Antibody variants against RNA polymerase Rpb6

This site on eukaryotic RNA polymerase subunit Rpb6 poses a mixed chemical problem. A helix lies beside a pair of strands, and charged side chains are interspersed with aromatic and aliphatic ones. A binder has to cover nonpolar surface while leaving polar groups with a partner or with access to water.

Target sequence: MTKYEKARILGTRALQISMNAPVLVDLEGETDPLQIAIKELREKKIPLVVRRFMPDGWYEDWTCEELLQ

Starting antibody Fv: VH: QVQLQQSGPRLVRPSQTLSLTCAISGDSVSSSEAMWSWIRQSPSRGLEWLGRTYYGGSWYNDYAVSVKSRITVNPDTSRNQFTLQLNSVTPEDTALYYCARFDRIIIDGPGFYKDYWGQGTLVTVSS VL: QSALTQPASVSGSPGQSITISCTGTSSDARAWDVVNWYQQHPDKAPKVLLYEVSFRPSGVSSRFSGSKSGNTASLTISGLQAEDQADYHCSSLAEKSYLVFGGGTKLTVL

Co-folded model of the target and the binder:
Amino acid sequence: MTKYEKARILGTRALQISMNAPVLVDLEGETDPLQIAIKELREKKIPLVVRRFMPDGWYEDWTCEELLQ
Amino acid sequence: QVQLQQSGPRLVRPSQTLSLTCAISGDSVSSSEAMWSWIRQSPSRGLEWLGRTYYGGSWYNDYAVSVKSRITVNPDTSRNQFTLQLNSVTPEDTALYYCARFDRIIIDGPGFYKDYWGQGTLVTVSS
Amino acid sequence: QSALTQPASVSGSPGQSITISCTGTSSDARAWDVVNWYQQHPDKAPKVLLYEVSFRPSGVSSRFSGSKSGNTASLTISGLQAEDQADYHCSSLAEKSYLVFGGGTKLTVL
């Protein structure tokens, strides 16, 4: 996972959380959507897919868990 | 804020080469997250994607079949711009030419997709 | 293979809903997951309205929605307003990484 992909994933997830999307981790008192998204990323719970447009003319879809390896 | 500024001639004679430049501010032409494209628009054909250049570990180019034999799109990392060359033009190449930045990397779901377009350059091909 | 077919024009009255179709012939199902819609006002560049069939960029009204069925994608505008009068273009991928646009649809608000 590139640092740019990570920033885009965290920003998108934080926006969803701020719009009342279900949180997939225990909050443990955290209320900040970005910090919640960071916890979700550490626990490999982010349900987002990254689409990369490839030189062969099509695209590949990657889960956040696949990109964290 | 990404901005695209176009430059180049507005009149080109048949059989010559059309050359346009798109200067980039607020991003790098070598960004792996972007695809740098040329699109043209005419009343008879609507919007036509012509080609692109992008960096993804190496430099890549893709060109529309209709112009593939005549087109070159090149990045210029030292000036942070990219160019269009279209050889052997005819009056059918008369159009409004745009450069644009499109995302190469898209996150699933509503959110942060944003396209950026240059101001457009009307190019007339005539004697 | 892909030619994207849109109606040349559509019209509606303020407050109505209208739908613009975009039909292609691509046999690769992946082309229909990447349909975009662009709005273009006179003398301006196009701008993305919907991406990947139905997703709205931040700042795009929920009056704009998208769907697909088979080889047809649809843009629906509900609660039609005068400022929606514009040209609307669909796009998809063609084989060998081509981006292809539909012929465009002129929307008139009566």

Every structure and effect on binding here is a prediction, presumably a reasonable guess, and none is a measurement. Numbering runs sequentially along each chain rather than by an antibody scheme. The template is the best design so far, beginning with the starting Fv.

1. Problem: What do heavy-chain I106Q and G109A, both in CDR-H3, do to the starting design? Solution: Predicted affinity is much higher, and the variant becomes the template. The starting Fv has no reliable placement on the target. Now heavy-chain Q106 forms a backbone-to-backbone hydrogen bond with target R51 and rests against F53, while heavy-chain A109 grazes target T12, Q16 and L48. Glutamine may suit a partly exposed position, and alanine may stiffen the loop, but their contributions cannot be separated.

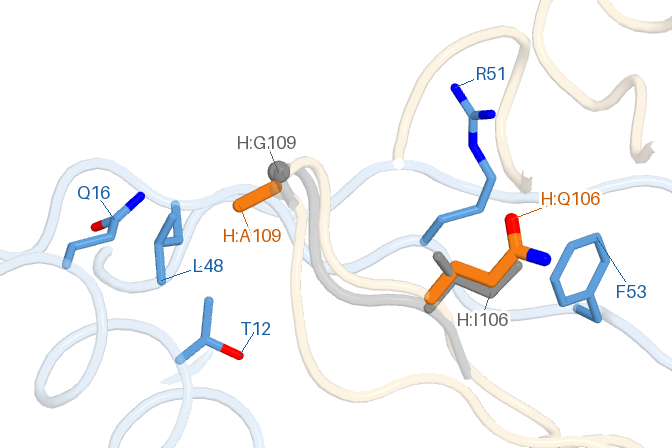
Heavy-chain I106Q and G109A with target T12, Q16, L48, R51 and F53; old side chains are gray, new ones orange and target residues blue. The close-ups each come from a single predicted structure, whose polar contacts are dashed; some don't hold up in repeat predictions, and the text doesn't count them.

2. Problem: How does heavy-chain I105Y in CDR-H3 fare with light-chain S97R in CDR-L3? Solution: The pair is predicted to be severely damaging. In the template, heavy-chain I105 nestles among target Y4, E5, R8, V50 and R52, between helix and strand, whereas light-chain S97 has no consistent contact. The variant cannot be placed with confidence. Tyrosine may be too large for that niche, although the added arginine could also matter.

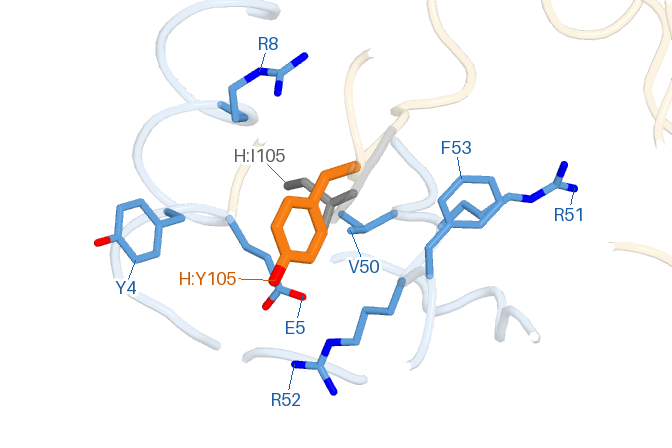
Heavy-chain I105Y with target Y4, E5, R8, V50, R51, R52 and F53.

3. Problem: What follows from heavy-chain G111Y alone, in CDR-H3? Solution: Predicted affinity is far lower. The glycine only brushes target L15, and with tyrosine no dependable complex emerges. The loop probably needs either glycine's small size or the unusual backbone angles it allows.

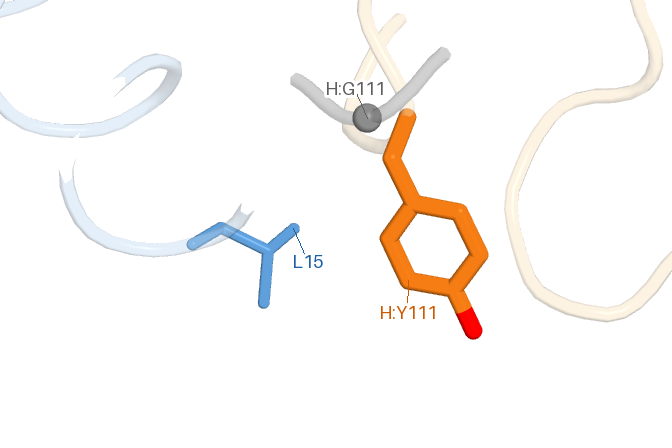
Heavy-chain G111Y beside target L15.

4. Problem: What is the effect of heavy-chain Q106R? Solution: It is predicted to be very damaging. Glutamine pairs with the backbone of target R51 and lies against F53, but arginine leaves the binding mode uncertain. Since either residue can make backbone bonds, the likely trouble is a longer, positive side chain near target R51.

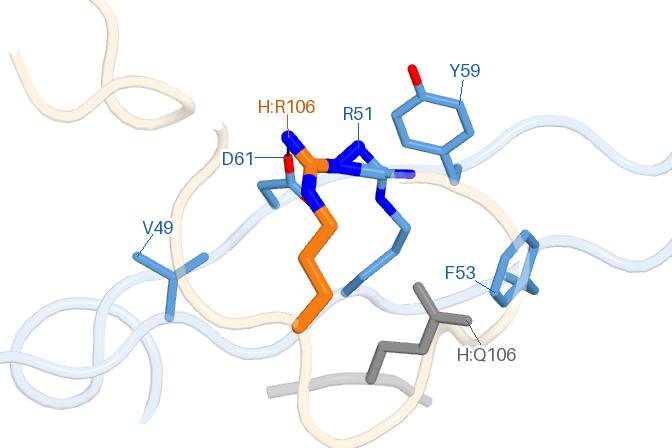
Heavy-chain Q106R with target V49, R51, F53, Y59 and D61.

5. Problem: How does heavy-chain D108L, in CDR-H3, compare with the template? Solution: It is predicted to be advantageous and is carried forward. Both residues pair with the backbone of target V49 and touch that residue. Leucine gives up an additional hydrogen bond to V49 but gains contact with target R51, suggesting that nonpolar coverage is worth more here. Nearby, light-chain V34 shifts from target F53 to R51, and light-chain E52 loses its packing against that arginine.

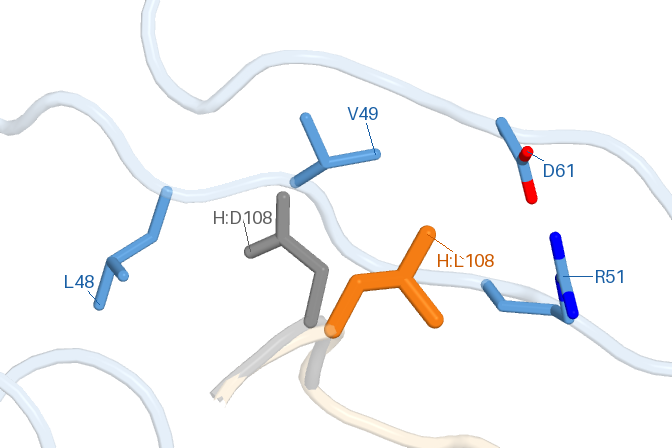
Heavy-chain D108L with target L48, V49, R51 and D61.

6. Problem: What happens with heavy-chain Q106V plus light-chain Y98E in CDR-L3? Solution: The pair is predicted to be tolerated, with about the same affinity, and the template stays. Valine keeps glutamine's contacts with target R51 and F53, while glutamate loses tyrosine's with target D56 and G57. Light-chain V34 leaves target R51, but heavy-chain M35 and R104 gain contacts with target F53, so gains and losses may cancel.

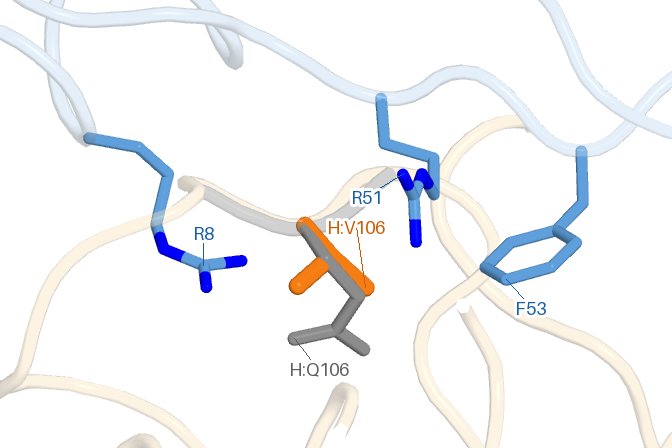
Heavy-chain Q106V with target R8, R51 and F53.

7. Problem: What comes of heavy-chain Y54V in CDR-H2 together with heavy-chain L108F? Solution: Predicted affinity drops sharply. Valine sits against target P55, where tyrosine only skims M54 and P55. Phenylalanine retains leucine's contacts and also reaches target D61. Other contacts appear, while light-chain Y98 leaves target G57. These changes do not explain the drop, though a bulky ring beside a carboxylate may be unfavorable.

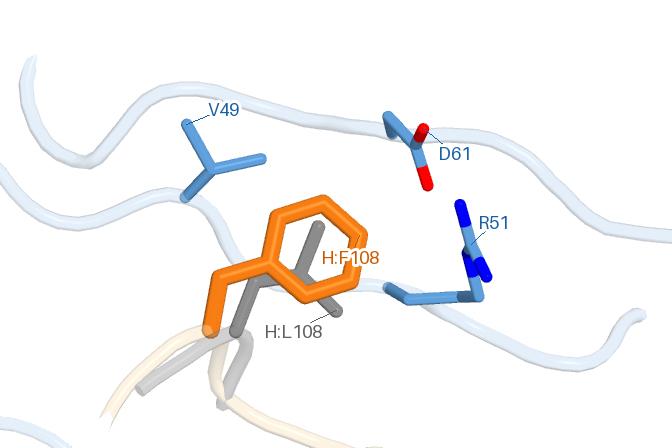
Heavy-chain L108F with target V49, R51 and D61.

8. Problem: How do heavy-chain R104Y and F112T, both in CDR-H3, affect the design? Solution: Predicted affinity is higher, and both enter the template. Heavy-chain position 104 keeps its backbone pairing with target F53. Threonine preserves phenylalanine's backbone hydrogen bond to target R8 and contact with T12, but no longer reaches G11 or L15. Heavy-chain D103 now lies against target Y4, and light-chain E52 replaces light-chain V34 against target R51. The loop may settle more comfortably, but neither mutation can be credited alone.

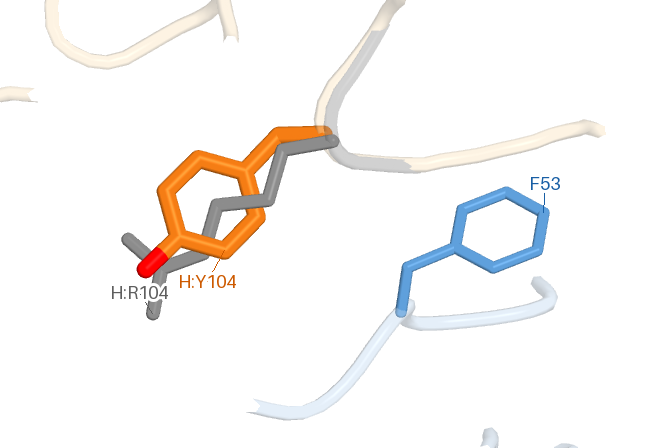
Heavy-chain R104Y beside target F53.

9. Problem: What results from heavy-chain I105H with light-chain R30M in CDR-L1? Solution: The combination is predicted to be highly damaging, leaving no trustworthy pose. It alters two contact sites: the isoleucine fills the niche between target helix and strand, and the arginine lies along target W58 and Y59, bonding to Y59 through its own backbone. Polar histidine may fit the niche poorly, but either mutation could be responsible.

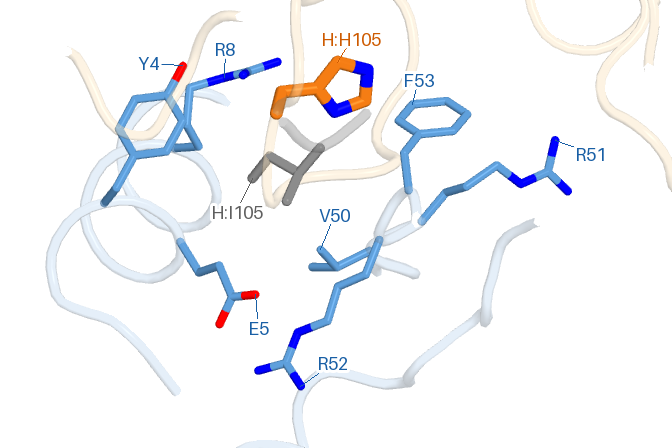
Heavy-chain I105H, laid onto the template's pose, with target Y4, E5, R8 and V50 to F53.

10. Problem: What about heavy-chain I105Q with light-chain E52I in CDR-L2? Solution: Predicted affinity is much lower, and the antibody's placement becomes unreliable. Glutamine brings an amide to where isoleucine meets target Y4, V50 and their neighbors. The light-chain mutation removes the charge that forms a salt bridge with target R51. Both changes are plausible costs.

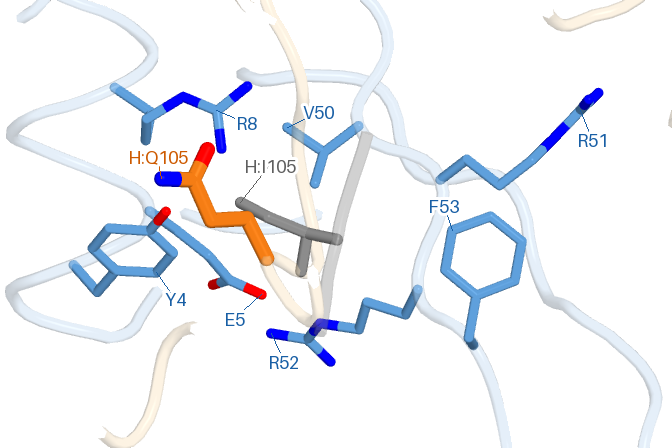
Heavy-chain I105Q, laid onto the template's pose, with target Y4, E5, R8 and V50 to F53.

11. Problem: How does the design respond to heavy-chain I107Y and T112Q, both in CDR-H3? Solution: They are predicted to be strongly damaging. In the template, the isoleucine fits against target R8, I9, T12 and L48, and the threonine engages target R8 and T12. The variant has no convincing docked arrangement, perhaps because larger side chains crowd the same face of the helix.

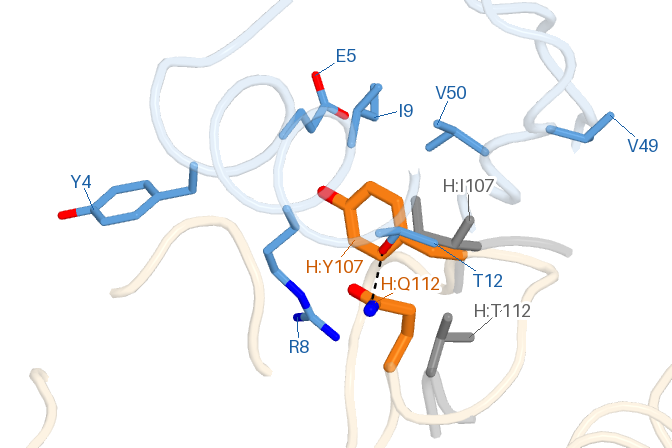
Heavy-chain I107Y and T112Q with target Y4, E5, R8, I9, T12, V49 and V50.

12. Problem: What do heavy-chain R52E in CDR-H2 and light-chain A94S in CDR-L3 do together? Solution: Predicted affinity falls steeply. The arginine only grazes target M54 and P55, and the alanine target G57 and W58, yet the variant cannot be placed reliably. Such light contacts do not account for this. The charge reversal might disturb the antibody's own loops.

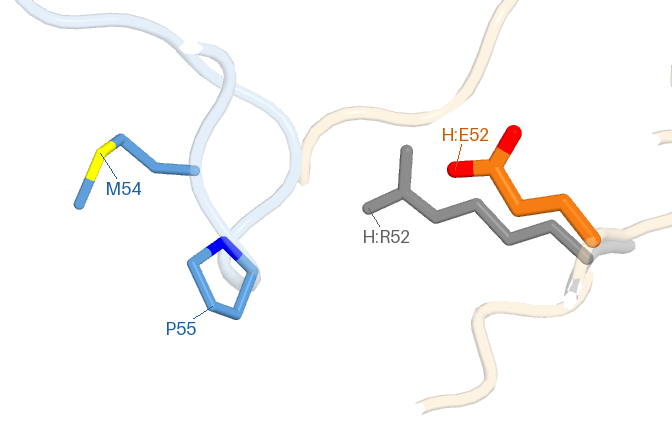
Heavy-chain R52E, laid onto the template's pose, with target M54 and P55.

13. Problem: What is the outcome of heavy-chain Q106S and I107L? Solution: Predicted affinity is lower. Serine maintains glutamine's contacts with target R51 and F53. Leucine still meets target R8, I9 and T12, but exchanges L48 for V50. Isoleucine's branching may fit better, or serine may cover less surface than glutamine.

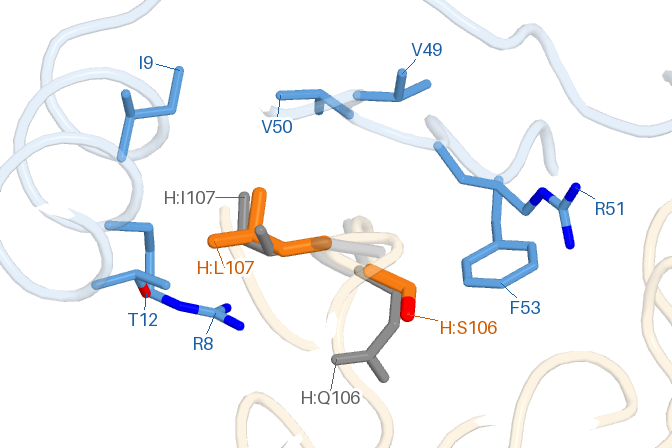
Heavy-chain I107L and Q106S with target R8, I9, T12, V49, V50, R51 and F53.

14. Problem: How does heavy-chain E33D in CDR-H1 fare alongside light-chain R30K? Solution: The variant is predicted to be damaging, although both charges are conserved. The shorter aspartate loses glutamate's contact with target Y4. Lysine keeps arginine's contacts with target W58 and Y59 and adds a hydrogen bond. Elsewhere the light chain gains contacts with target R51 and Y59 but loses others with P55, G57 and W58. Side-chain reach and shape seem to matter as well as charge.

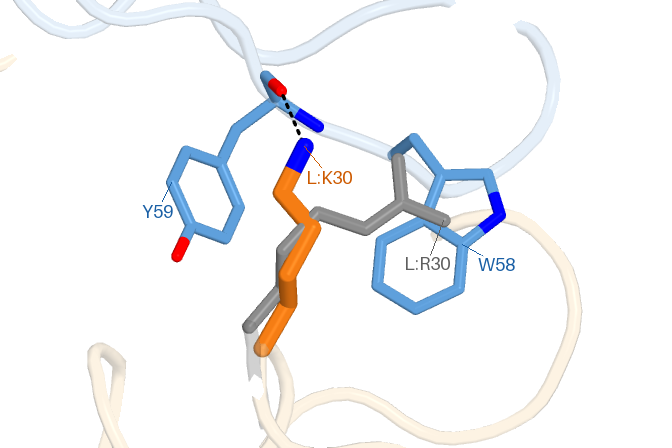
Light-chain R30K with target W58 and Y59.

15. Problem: What happens when heavy-chain L108F accompanies light-chain Y98W? Solution: Predicted affinity is far lower, with no secure pose. In the template, the leucine covers target V49 and R51, while the tyrosine bonds to the backbone of target P55 and touches G57. Tryptophan lacks that hydroxyl, and both replacements add bulk. L108F also appears in variant 7, which casts suspicion on it without isolating it.

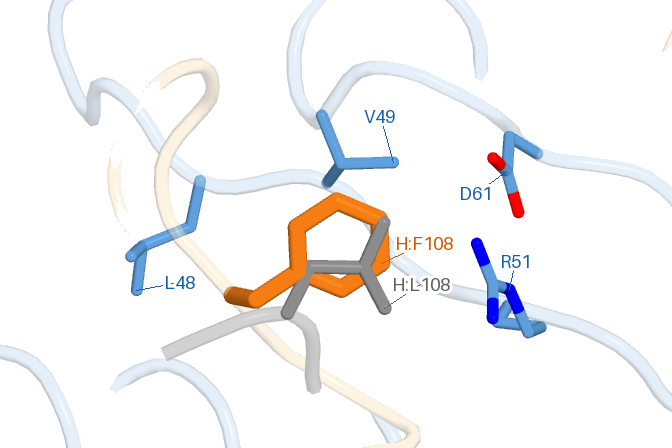
Heavy-chain L108F with target L48, V49, R51 and D61.

16. Problem: What follows from heavy-chain M35F in CDR-H1 with the heavy-chain reversion Y104R? Solution: The pair is predicted to be advantageous, and both are kept. Methionine scarcely reaches target F53, whereas phenylalanine settles against it. Heavy-chain position 104 pairs with the backbone of that same residue either way, and light-chain Y98 loses its bond to target P55. Contact between aromatic rings is a plausible source of the gain, although M35F is not tested alone.

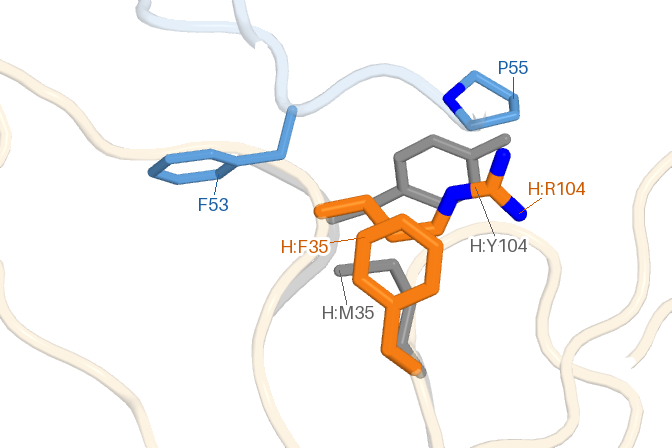
Heavy-chain Y104R and M35F with target F53 and P55.

17. Problem: What does the heavy-chain reversion T112F do with light-chain Y98E? Solution: Together they are predicted to be very damaging. Phenylalanine keeps threonine's contacts and regains target G11 and L15. However, heavy-chain D103 and K114 stop packing against target Y4 and R8, respectively, and light-chain R30 loses its bond to target Y59. Light-chain position 98 has no persistent contact before or after. Given variants 6 and 8, the ring may be displacing the loop, though glutamate could contribute.

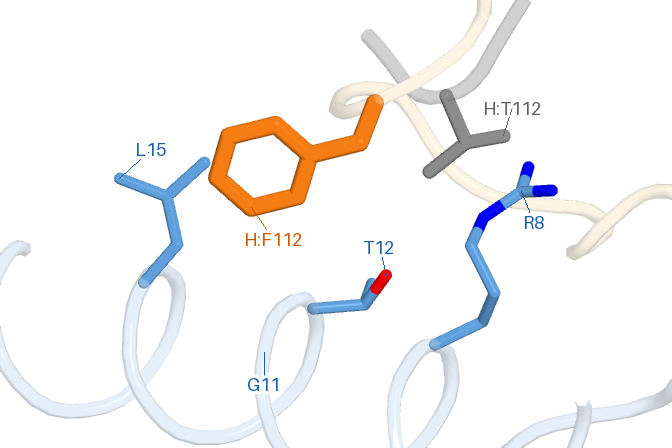
Heavy-chain T112F with target R8, G11, T12 and L15.

The best design overall is variant 16, with far higher predicted affinity than the start and a confidently modelled interface. It carries heavy-chain M35F, I106Q, D108L, G109A and F112T.

Final sequence: VH: QVQLQQSGPRLVRPSQTLSLTCAISGDSVSSSEAFWSWIRQSPSRGLEWLGRTYYGGSWYNDYAVSVKSRITVNPDTSRNQFTLQLNSVTPEDTALYYCARFDRIQILAPGTYKDYWGQGTLVTVSS VL: QSALTQPASVSGSPGQSITISCTGTSSDARAWDVVNWYQQHPDKAPKVLLYEVSFRPSGVSSRFSGSKSGNTASLTISGLQAEDQADYHCSSLAEKSYLVFGGGTKLTVL

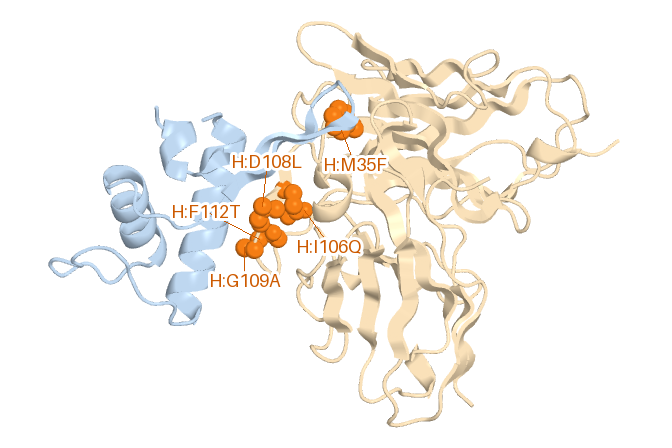
The whole final complex, with the target pale blue, the binder pale orange and side chains that differ from the start as orange spheres.

Against this target, the predictions favor a CDR-H3 that pairs with the target strand, using the backbones of heavy-chain positions 104, 106 and 108 against target F53, R51 and V49. In that loop, arginine or tyrosine serves at 104, glutamine or possibly valine at 106, and leucine at 108. The intervening isoleucines, heavy-chain I105 and I107, fill the space between strand and helix. Small residues follow in the best design: heavy-chain A109, G111 and T112.

Around this core, the favored interface sets aromatic heavy-chain F35 against target F53, heavy-chain E33 against target Y4, and light-chain R30 along target W58 and Y59. Acidic heavy-chain D103 and light-chain E52 form salt bridges with target R8 and R51, respectively.

The predictions argue most directly against arginine at heavy-chain 106 and tyrosine at heavy-chain 111. Paired mutations also suggest avoiding aromatic or polar replacements at heavy-chain 105, rings at heavy-chain 107, 108 and 112, charge reversal at heavy-chain 52, and loss of the acid at light-chain 52.